User: The target is a MoaF-like domain-containing protein.

Target sequence: MITQLTGRSYRFDLGDLLVRFTFDSPTQGSFVVVQGAGLAPDGHAETVALNLQEIREGVFLNSWTEASGATVTHLEDFENGKLYSNVTVDGTLHHFVGTIKEA

Starting minibinder sequence: GPSPEEALDILVNGGPTLEEMYLILRYLVRRLRRARARLGAAERDGGTTEEQLEQAQEAVSRANQATYDGRQWLKENLPLEDASRIMARARAQ

Backbone model:
């Protein structure tokens, strides 16, 4: 349920990229870049408008656009703690696979 | 090898060729990945002191900043196609 995520924070660990993400509401998230993979500065924080869809129980398709123009599309599998992330920065699509843990 | 800041200085002030720019950025990306691996190991080791953890975190932060600054410099100083190719190559290696 999308509403079960509201108010919760997660550590999205993508190896080279580590983000602390909070679901502010079904349509808004706030994140802090903990380790930016050389793509974003440490501590970069942003509040973004989410497109968040539960595609099956505990598995979400979540996407947003950042102020820089970067785009993020996640497949967030909370059931298995698995994250697939496609991030486009400066015209280049980056693929990450990693884990989700509640922060 | 050079510090992240020294490598960045060579990129910005050293007049590198396009191939040298790629090698410098690749070095920064690899250094960042090694720093992150060391931080992860330190976090898992129960014997890691608070000071050791802070040092590992700082190493990651310095490498990350230099890599990001290097990417920004390339975007500001090269045609988009050249900068994009160098950045993609450096991360793929």
């Amino acid at each position: 349920m999308i509403t079960q995520l509201t108010g919760r924070s997660y550590r999205f660990d993508l190896g080279d990229l580590l983000v602390r993400f909070t679901f502010d509401s079904p349509t808004q998230g706030s994140f802090v870049v903990v380790q930016g993979a050389g793509l974003a500065p440490d501590g970069h924080a942003e509040t973004v408008a989410l497109n968040l869809q539960e595609i099956r129980e505990g598995v979400f398709l979540n996407s947003w656009t950042e102020a820089s123009g970067a785009t993020v599309t996640h497949l967030e599998d909370f059931e298995n703690g698995k994250l697939y992330s496609n991030v486009t920065v400066d015209g280049t699509l980056h693929h990450f696979v990693g884990t989700i843990k509640e922060a | 090898g050079p510090s992240p800041e020294e490598a960045l200085d060579i990129l910005v002030n050293g007049g590198p060729t396009l191939e040298e720019m790629y090698l410098i950025l690749r070095y920064l990306v690899r250094r960042l990945r090694r720093a992150r691996a060391r931080l992860g190991a330190a976090e898992r080791d129960g014997g890691t002191t608070e000071e050791q953890l802070e040092q590992a975190q700082e190493a990651v932060s310095r490498a990350n900043q230099a890599t990001y600054d290097g990417r920004q410099w390339l975007k500001e100083n090269l045609p988009l196609e050249d900068a994009s190719r160098i950045m993609a190559r450096a991360r793929a290696q």

Reply: All structures and outcomes here are computed predictions, untested by experiment.

User: True or false: the binder mutation S61L would cost some binding to the target.

Reply: True, much of the predicted binding is lost. Ser61, on binder helix 3, hydrogen-bonds to target Asp42. Leucine cannot donate that bond, which may explain why the mutant has no reliable placement. The starting design remains the incumbent.

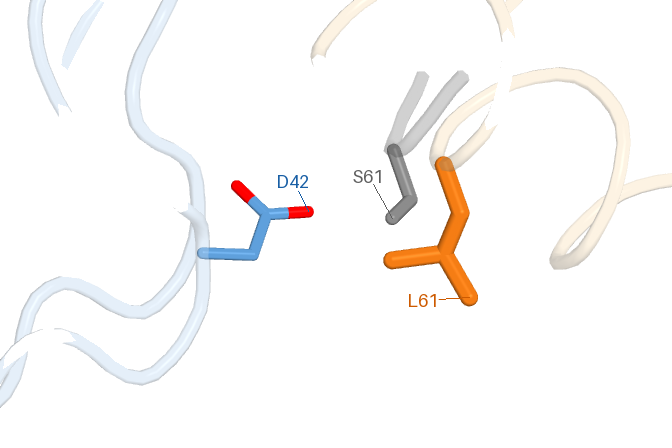
S61L beside target Asp42, with the old side chain gray, the new one orange and target residues blue. Dashes in these pictures mark polar contacts in a single prediction; the text counts only contacts that most of the models share.

User: Is N64E deleterious to binding?

Reply: Yes, it is predicted to be severely deleterious. Asn64, on binder helix 3, hydrogen-bonds to target Asp42 and the loop backbone at Gly36, Ala37, Gly38 and Ala40. The mutant's position is uncertain, plausibly because glutamate lacks the amide donor and brings negative charge near Asp42.

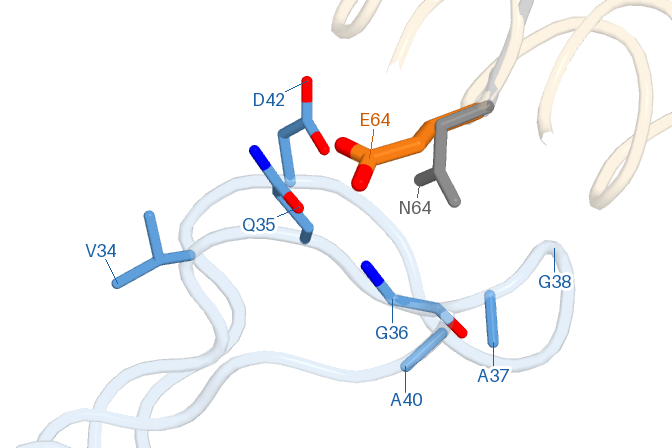
N64E overlaid on the incumbent's pose, with target Gly36, Ala37, Gly38, Ala40 and Asp42.

User: How does S61K fare against the incumbent?

Reply: It fares far worse in the prediction, with no convincing complex. Lysine could in principle pair with target Asp42, but it may be too long for the space where serine makes its hydrogen bond.

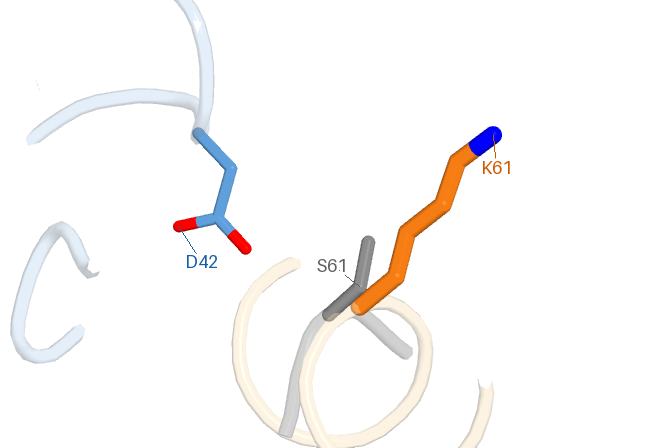
S61K beside target Asp42.

User: Does L32Q+R91V weaken the interaction?

Reply: Yes, the modelled interaction weakens greatly. Leu32, on binder helix 2, rests against target Ala37. Arg91, on binder helix 4, makes a salt bridge to target Asp16, bonds to the Ala37 backbone and touches Leu39. Glutamine adds polarity and valine removes charge and reach, but the mutant docks unreliably and neither mutation can be blamed alone.

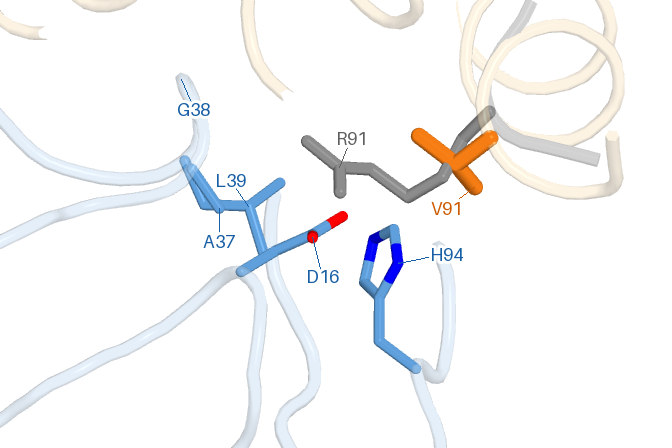
R91V with target Asp16, Ala37, Leu39 and His94.

User: True or false: R33I+Y68R would cost some binding.

Reply: True, predicted binding falls sharply. Arg33, on binder helix 2, forms a salt bridge with target Asp16, while Tyr68, on binder helix 3, lies against target Leu39, Ala40 and Pro41. Losing the charge pair, the aromatic surface or both could explain the lack of a clear binding mode.

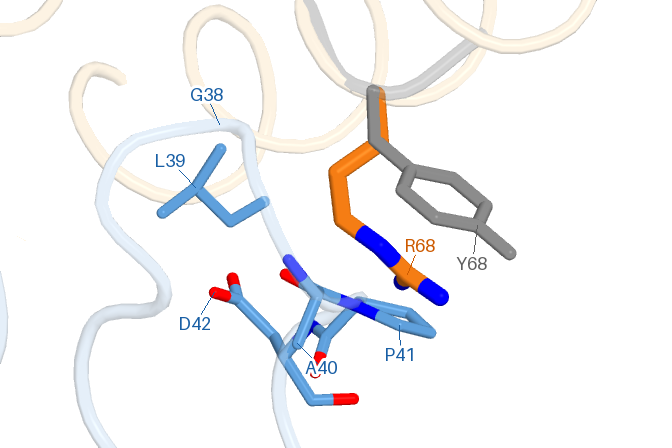
Y68R overlaid on the incumbent's pose, with target Leu39, Ala40 and Pro41.

User: Is Y68F deleterious?

Reply: Yes, strongly so in the prediction. Phenylalanine keeps a ring that could cover target Leu39, Ala40 and Pro41, yet no dependable complex emerges. Only the hydroxyl is removed, and the contacts do not explain its importance.

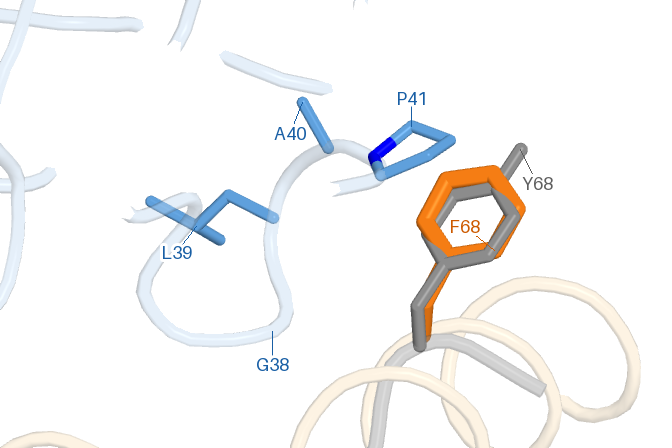
Y68F with target Gly38, Leu39, Ala40 and Pro41.

User: How does G40R compare with the incumbent?

Reply: It is predicted to fare far better, and becomes the incumbent. Gly40, on binder helix 2, has no consistent target contact. Arginine reaches target Asp13 for a salt bridge and hydrogen-bonds to the Gly15 backbone, probably adding an anchor. Elsewhere, binder Met87 gains contact with target Asp90, while binder Arg33 and Val60 stop packing against target Asp16 and Gln35, respectively.

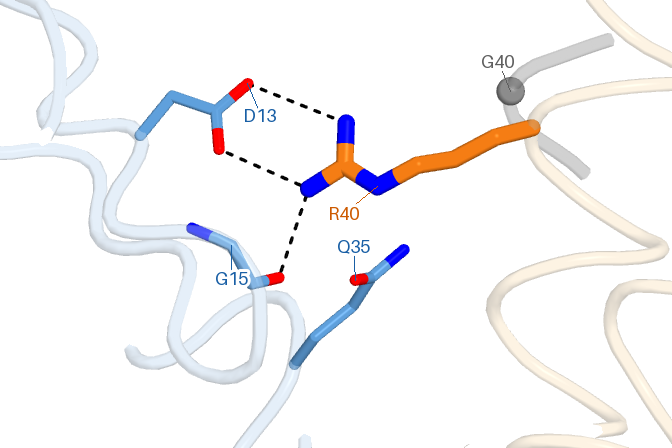
G40R with target Asp13, Gly15 and Gln35.

User: Does N64F weaken the interaction?

Reply: Yes, the computed interaction is much weaker, and the binder's placement is unresolved. Phenylalanine is bulky and cannot reproduce asparagine's hydrogen bonds to the target's loop backbone and Asp42, which likely explains the loss.

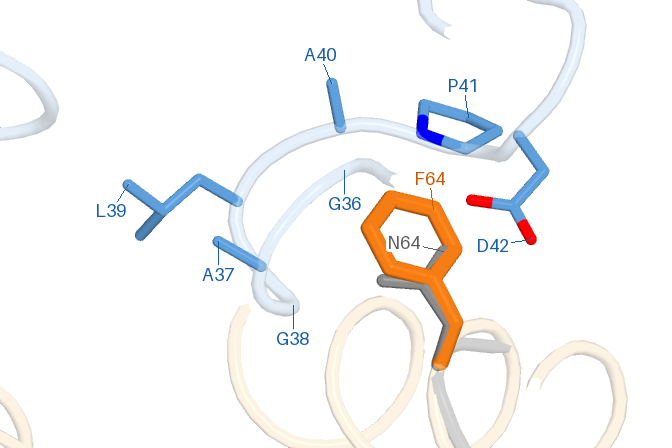
N64F overlaid on the incumbent's pose, with the target loop from Gly36 to Asp42.

User: True or false: Q65G would cost some binding.

Reply: True, a large loss is predicted. Gln65, on binder helix 3, only grazes target Pro41, so that contact hardly explains the mutant's uncertain docking. Glycine may instead destabilize the helix next to binder Asn64.

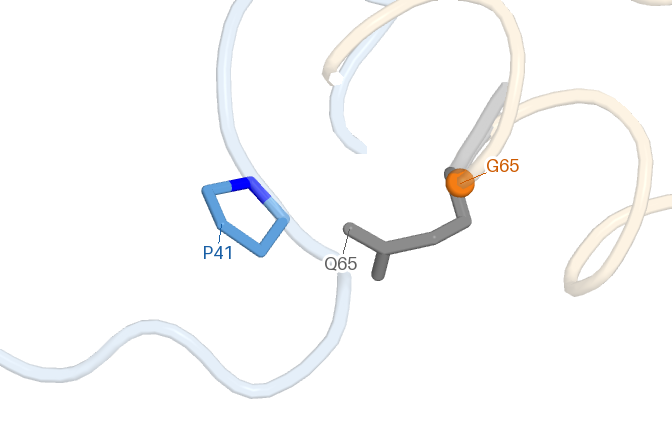
Q65G overlaid on the incumbent's pose, near target Pro41.

User: Is K75N deleterious to binding?

Reply: Yes, it is expected to be highly deleterious. Lys75, on binder helix 3, lies against target Asp90 and forms a salt bridge with it. Asparagine is shorter and neutral, so losing that pairing is a likely reason the complex becomes poorly defined.

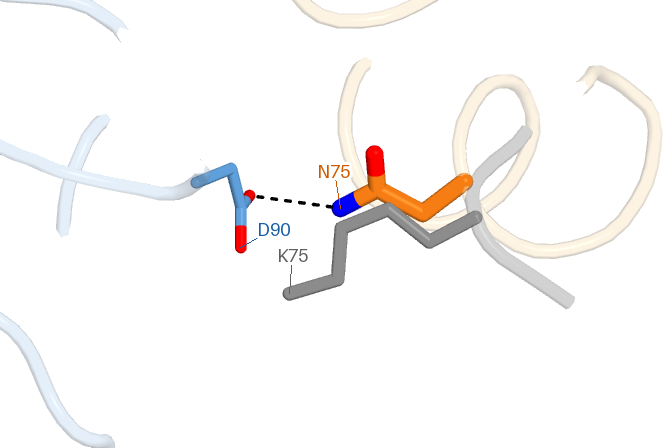
K75N beside target Asp90.

User: How does Y68F fare now that the incumbent carries G40R?

Reply: It again fares far worse in the prediction. This time phenylalanine does settle against target Leu39, Ala40 and Pro41, just as tyrosine does. The hydroxyl appears to matter in both backgrounds, for reasons the contacts do not reveal.

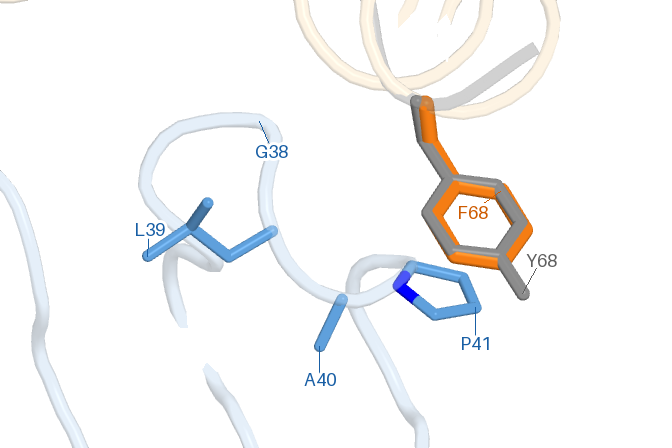
Y68F in the G40R background, with target Leu39, Ala40 and Pro41.

User: Does L32T+R36Y weaken the interaction?

Reply: Yes, it greatly weakens the predicted interaction. On binder helix 2, Leu32 touches target Ala37, while Arg36 hydrogen-bonds to target Gln35 and engages both the backbone and charge of Asp16. The mutant has no credible placement. Threonine's smaller nonpolar surface or tyrosine's rigid ring could be responsible, but their effects cannot be separated.

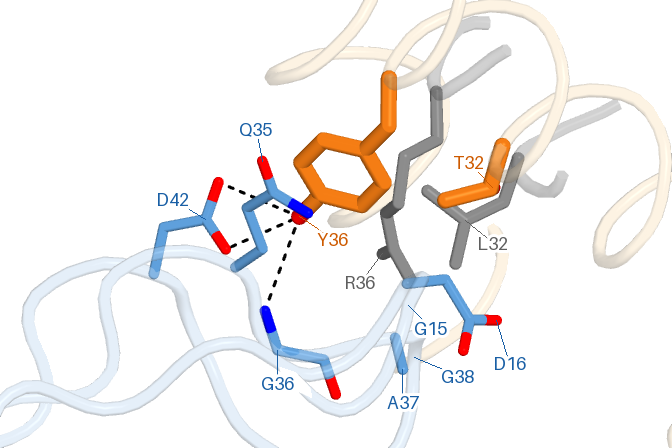
L32T+R36Y with target Asp16, Gln35 and Ala37.

User: True or false: R36N would cost some binding.

Reply: False; predicted binding rises greatly, and this mutant becomes the incumbent. Asparagine gives up arginine's salt bridge to target Asp16 and its contacts with Gln35, but still touches and hydrogen-bonds to Asp16. Binder Ser61 regains its bond to target Asp42, although binder Arg40 now sits near the like-charged target Arg11. The compact amide may let the binder seat more comfortably.

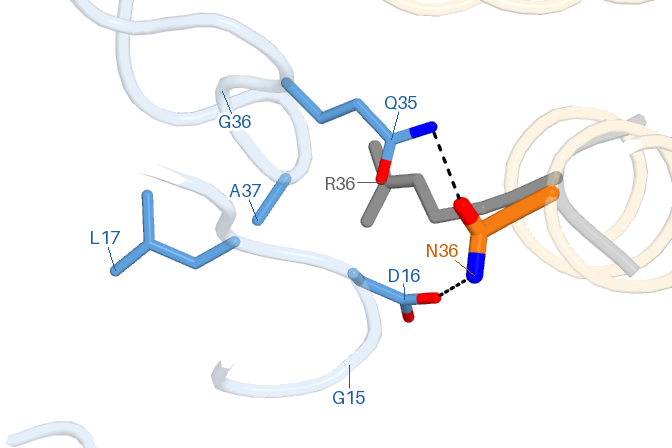
R36N with target Gly15, Asp16 and Gln35.

User: Is N64R+M87R deleterious?

Reply: Yes, severely, by the prediction. Binder Asn64 bonds to the target loop, and Met87, on binder helix 4, leans on target Asp90. With both replaced, the bound arrangement is unclear. Disrupted loop bonding would fit the other Asn64 mutants, though M87R may contribute.

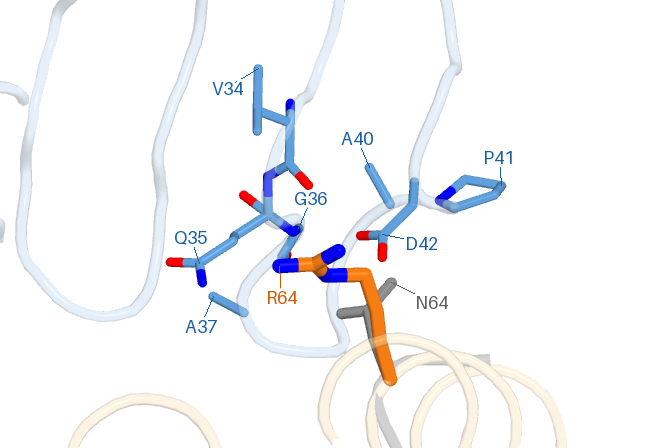
N64R overlaid on the incumbent's pose, with target Gly36, Ala37, Ala40 and Asp42.

User: How does S84Q+R91T fare against the incumbent?

Reply: It is predicted to fare better, and takes over as incumbent. Both positions lie on binder helix 4. Ser84 only brushes target Asp90 and Thr92, whereas the longer glutamine packs against Asp90. Threonine keeps arginine's contact with target His94 but drops those with Ala37 and Leu39. The pair may fit this surface better, though neither mutation earns the credit alone.

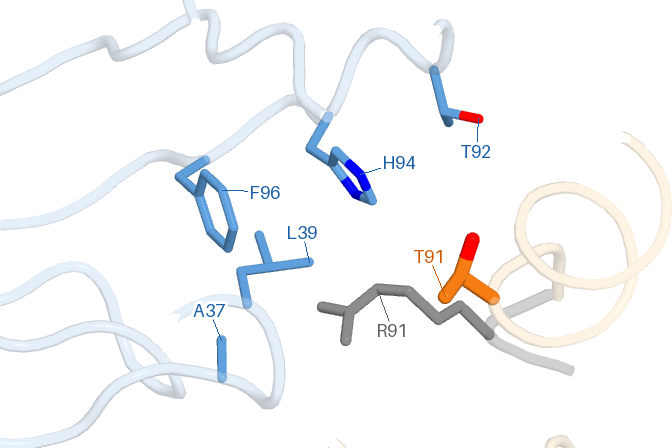
R91T with target Ala37, Leu39, Thr92 and His94.

User: Does N64K weaken the interaction?

Reply: Yes, the modelled interaction weakens drastically, leaving no trustworthy pose. Lysine could complement target Asp42, but charge seems a poor substitute for a short amide that can both donate and accept hydrogen bonds along the loop backbone.

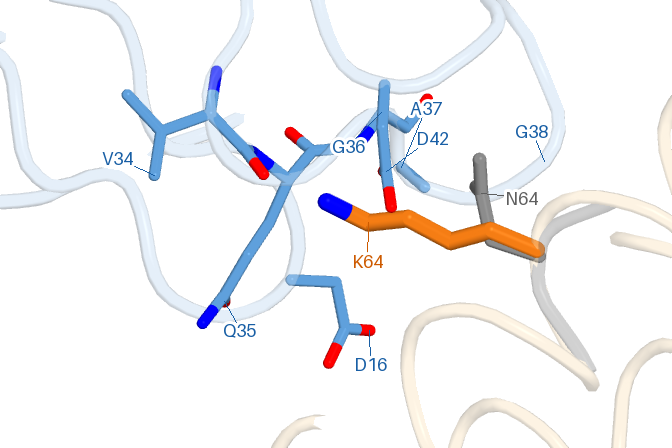
N64K overlaid on the incumbent's pose, with target Gly36, Ala37, Gly38 and Asp42.

User: True or false: L39W would cost some binding.

Reply: False; predicted binding stays about the same, and the incumbent stands. The binder's Leu39, on helix 2, scarcely reaches target Gln35. Tryptophan meets target Leu18, and binder Val60 regains contact with target Gln35, but the added packing brings no evident benefit.

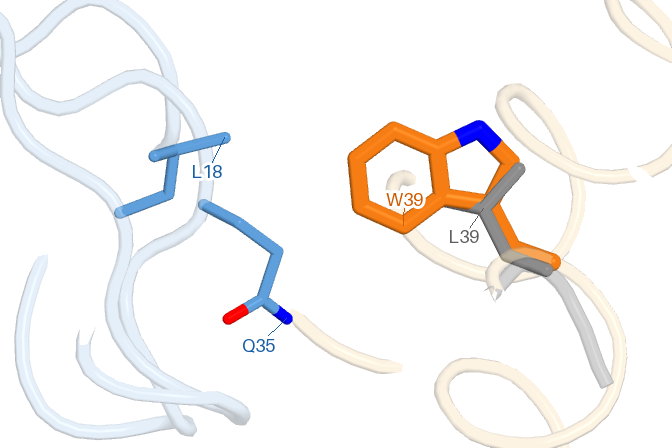
L39W with target Leu18 and Gln35.

User: Is N36R deleterious to binding?

Reply: Yes, the reversion is predicted to be deleterious. Arginine bonds to the target's Asp16 backbone and lies against Asp16 and Gln35, replacing asparagine's hydrogen bond to the Asp16 side chain. A short, well-placed polar group again seems preferable to broader contact here.

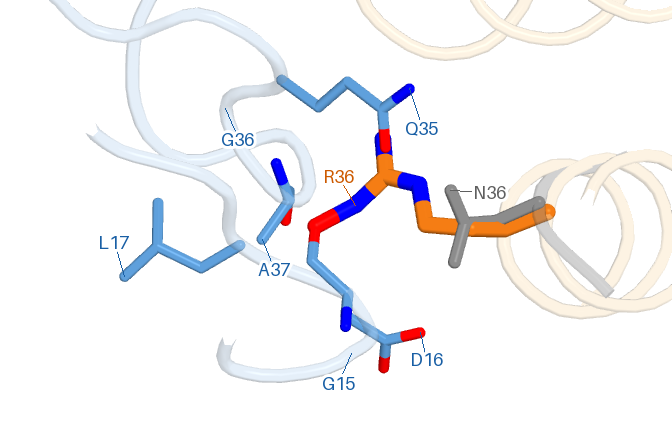
N36R with target Gly15, Asp16 and Gln35.

User: Which design ranks highest overall?

Reply: The one carrying R36N+G40R+S84Q+R91T, which ranks far above the start and has a confidently predicted interface.

Its sequence: GPSPEEALDILVNGGPTLEEMYLILRYLVRRLRRANARLRAAERDGGTTEEQLEQAQEAVSRANQATYDGRQWLKENLPLEDAQRIMARATAQ

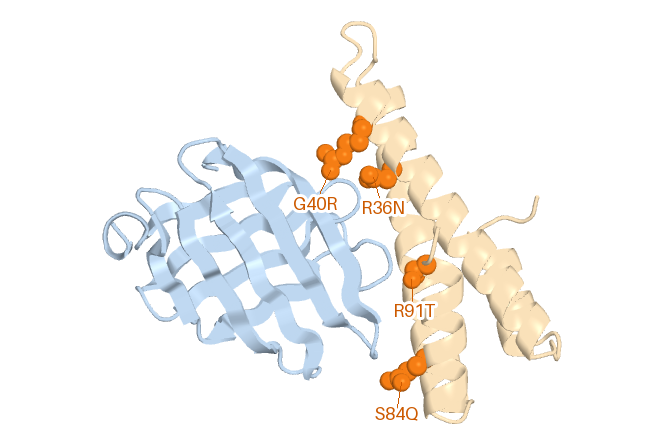
The whole final complex, with the target pale blue, the binder pale orange and side chains that differ from the start as orange spheres.

User: What does this target want from a binder?

Reply: The predictions favor precise polar contacts along the target loop from Gly36 to Asp42. On binder helix 3, that means Asn64's amide against the loop backbone, a small Ser61 bonding to target Asp42, Thr67 against target Gly38, and Tyr68, hydroxyl included, over target Leu39, Ala40 and Pro41.

They also favor positive charge at particular acidic sites: binder Arg40 at target Asp13, and binder Arg71 and Lys75 at target Asp90. At binder position 36, however, neutral asparagine suits target Asp16 better than arginine does. Packing completes the modelled interface, with binder Leu32 on target Ala37, binder Gln84 and Met87 on target Asp90, and binder Thr91 on target His94, although no mutant isolates these contributions.

The predictions disfavor replacing binder Asn64, enlarging Ser61, removing Tyr68's hydroxyl or Lys75's charge, and placing glycine at position 65. A nearby target aspartate is not enough to justify lysine or arginine, and extra bulk, as with tryptophan at binder position 39, need not improve predicted binding.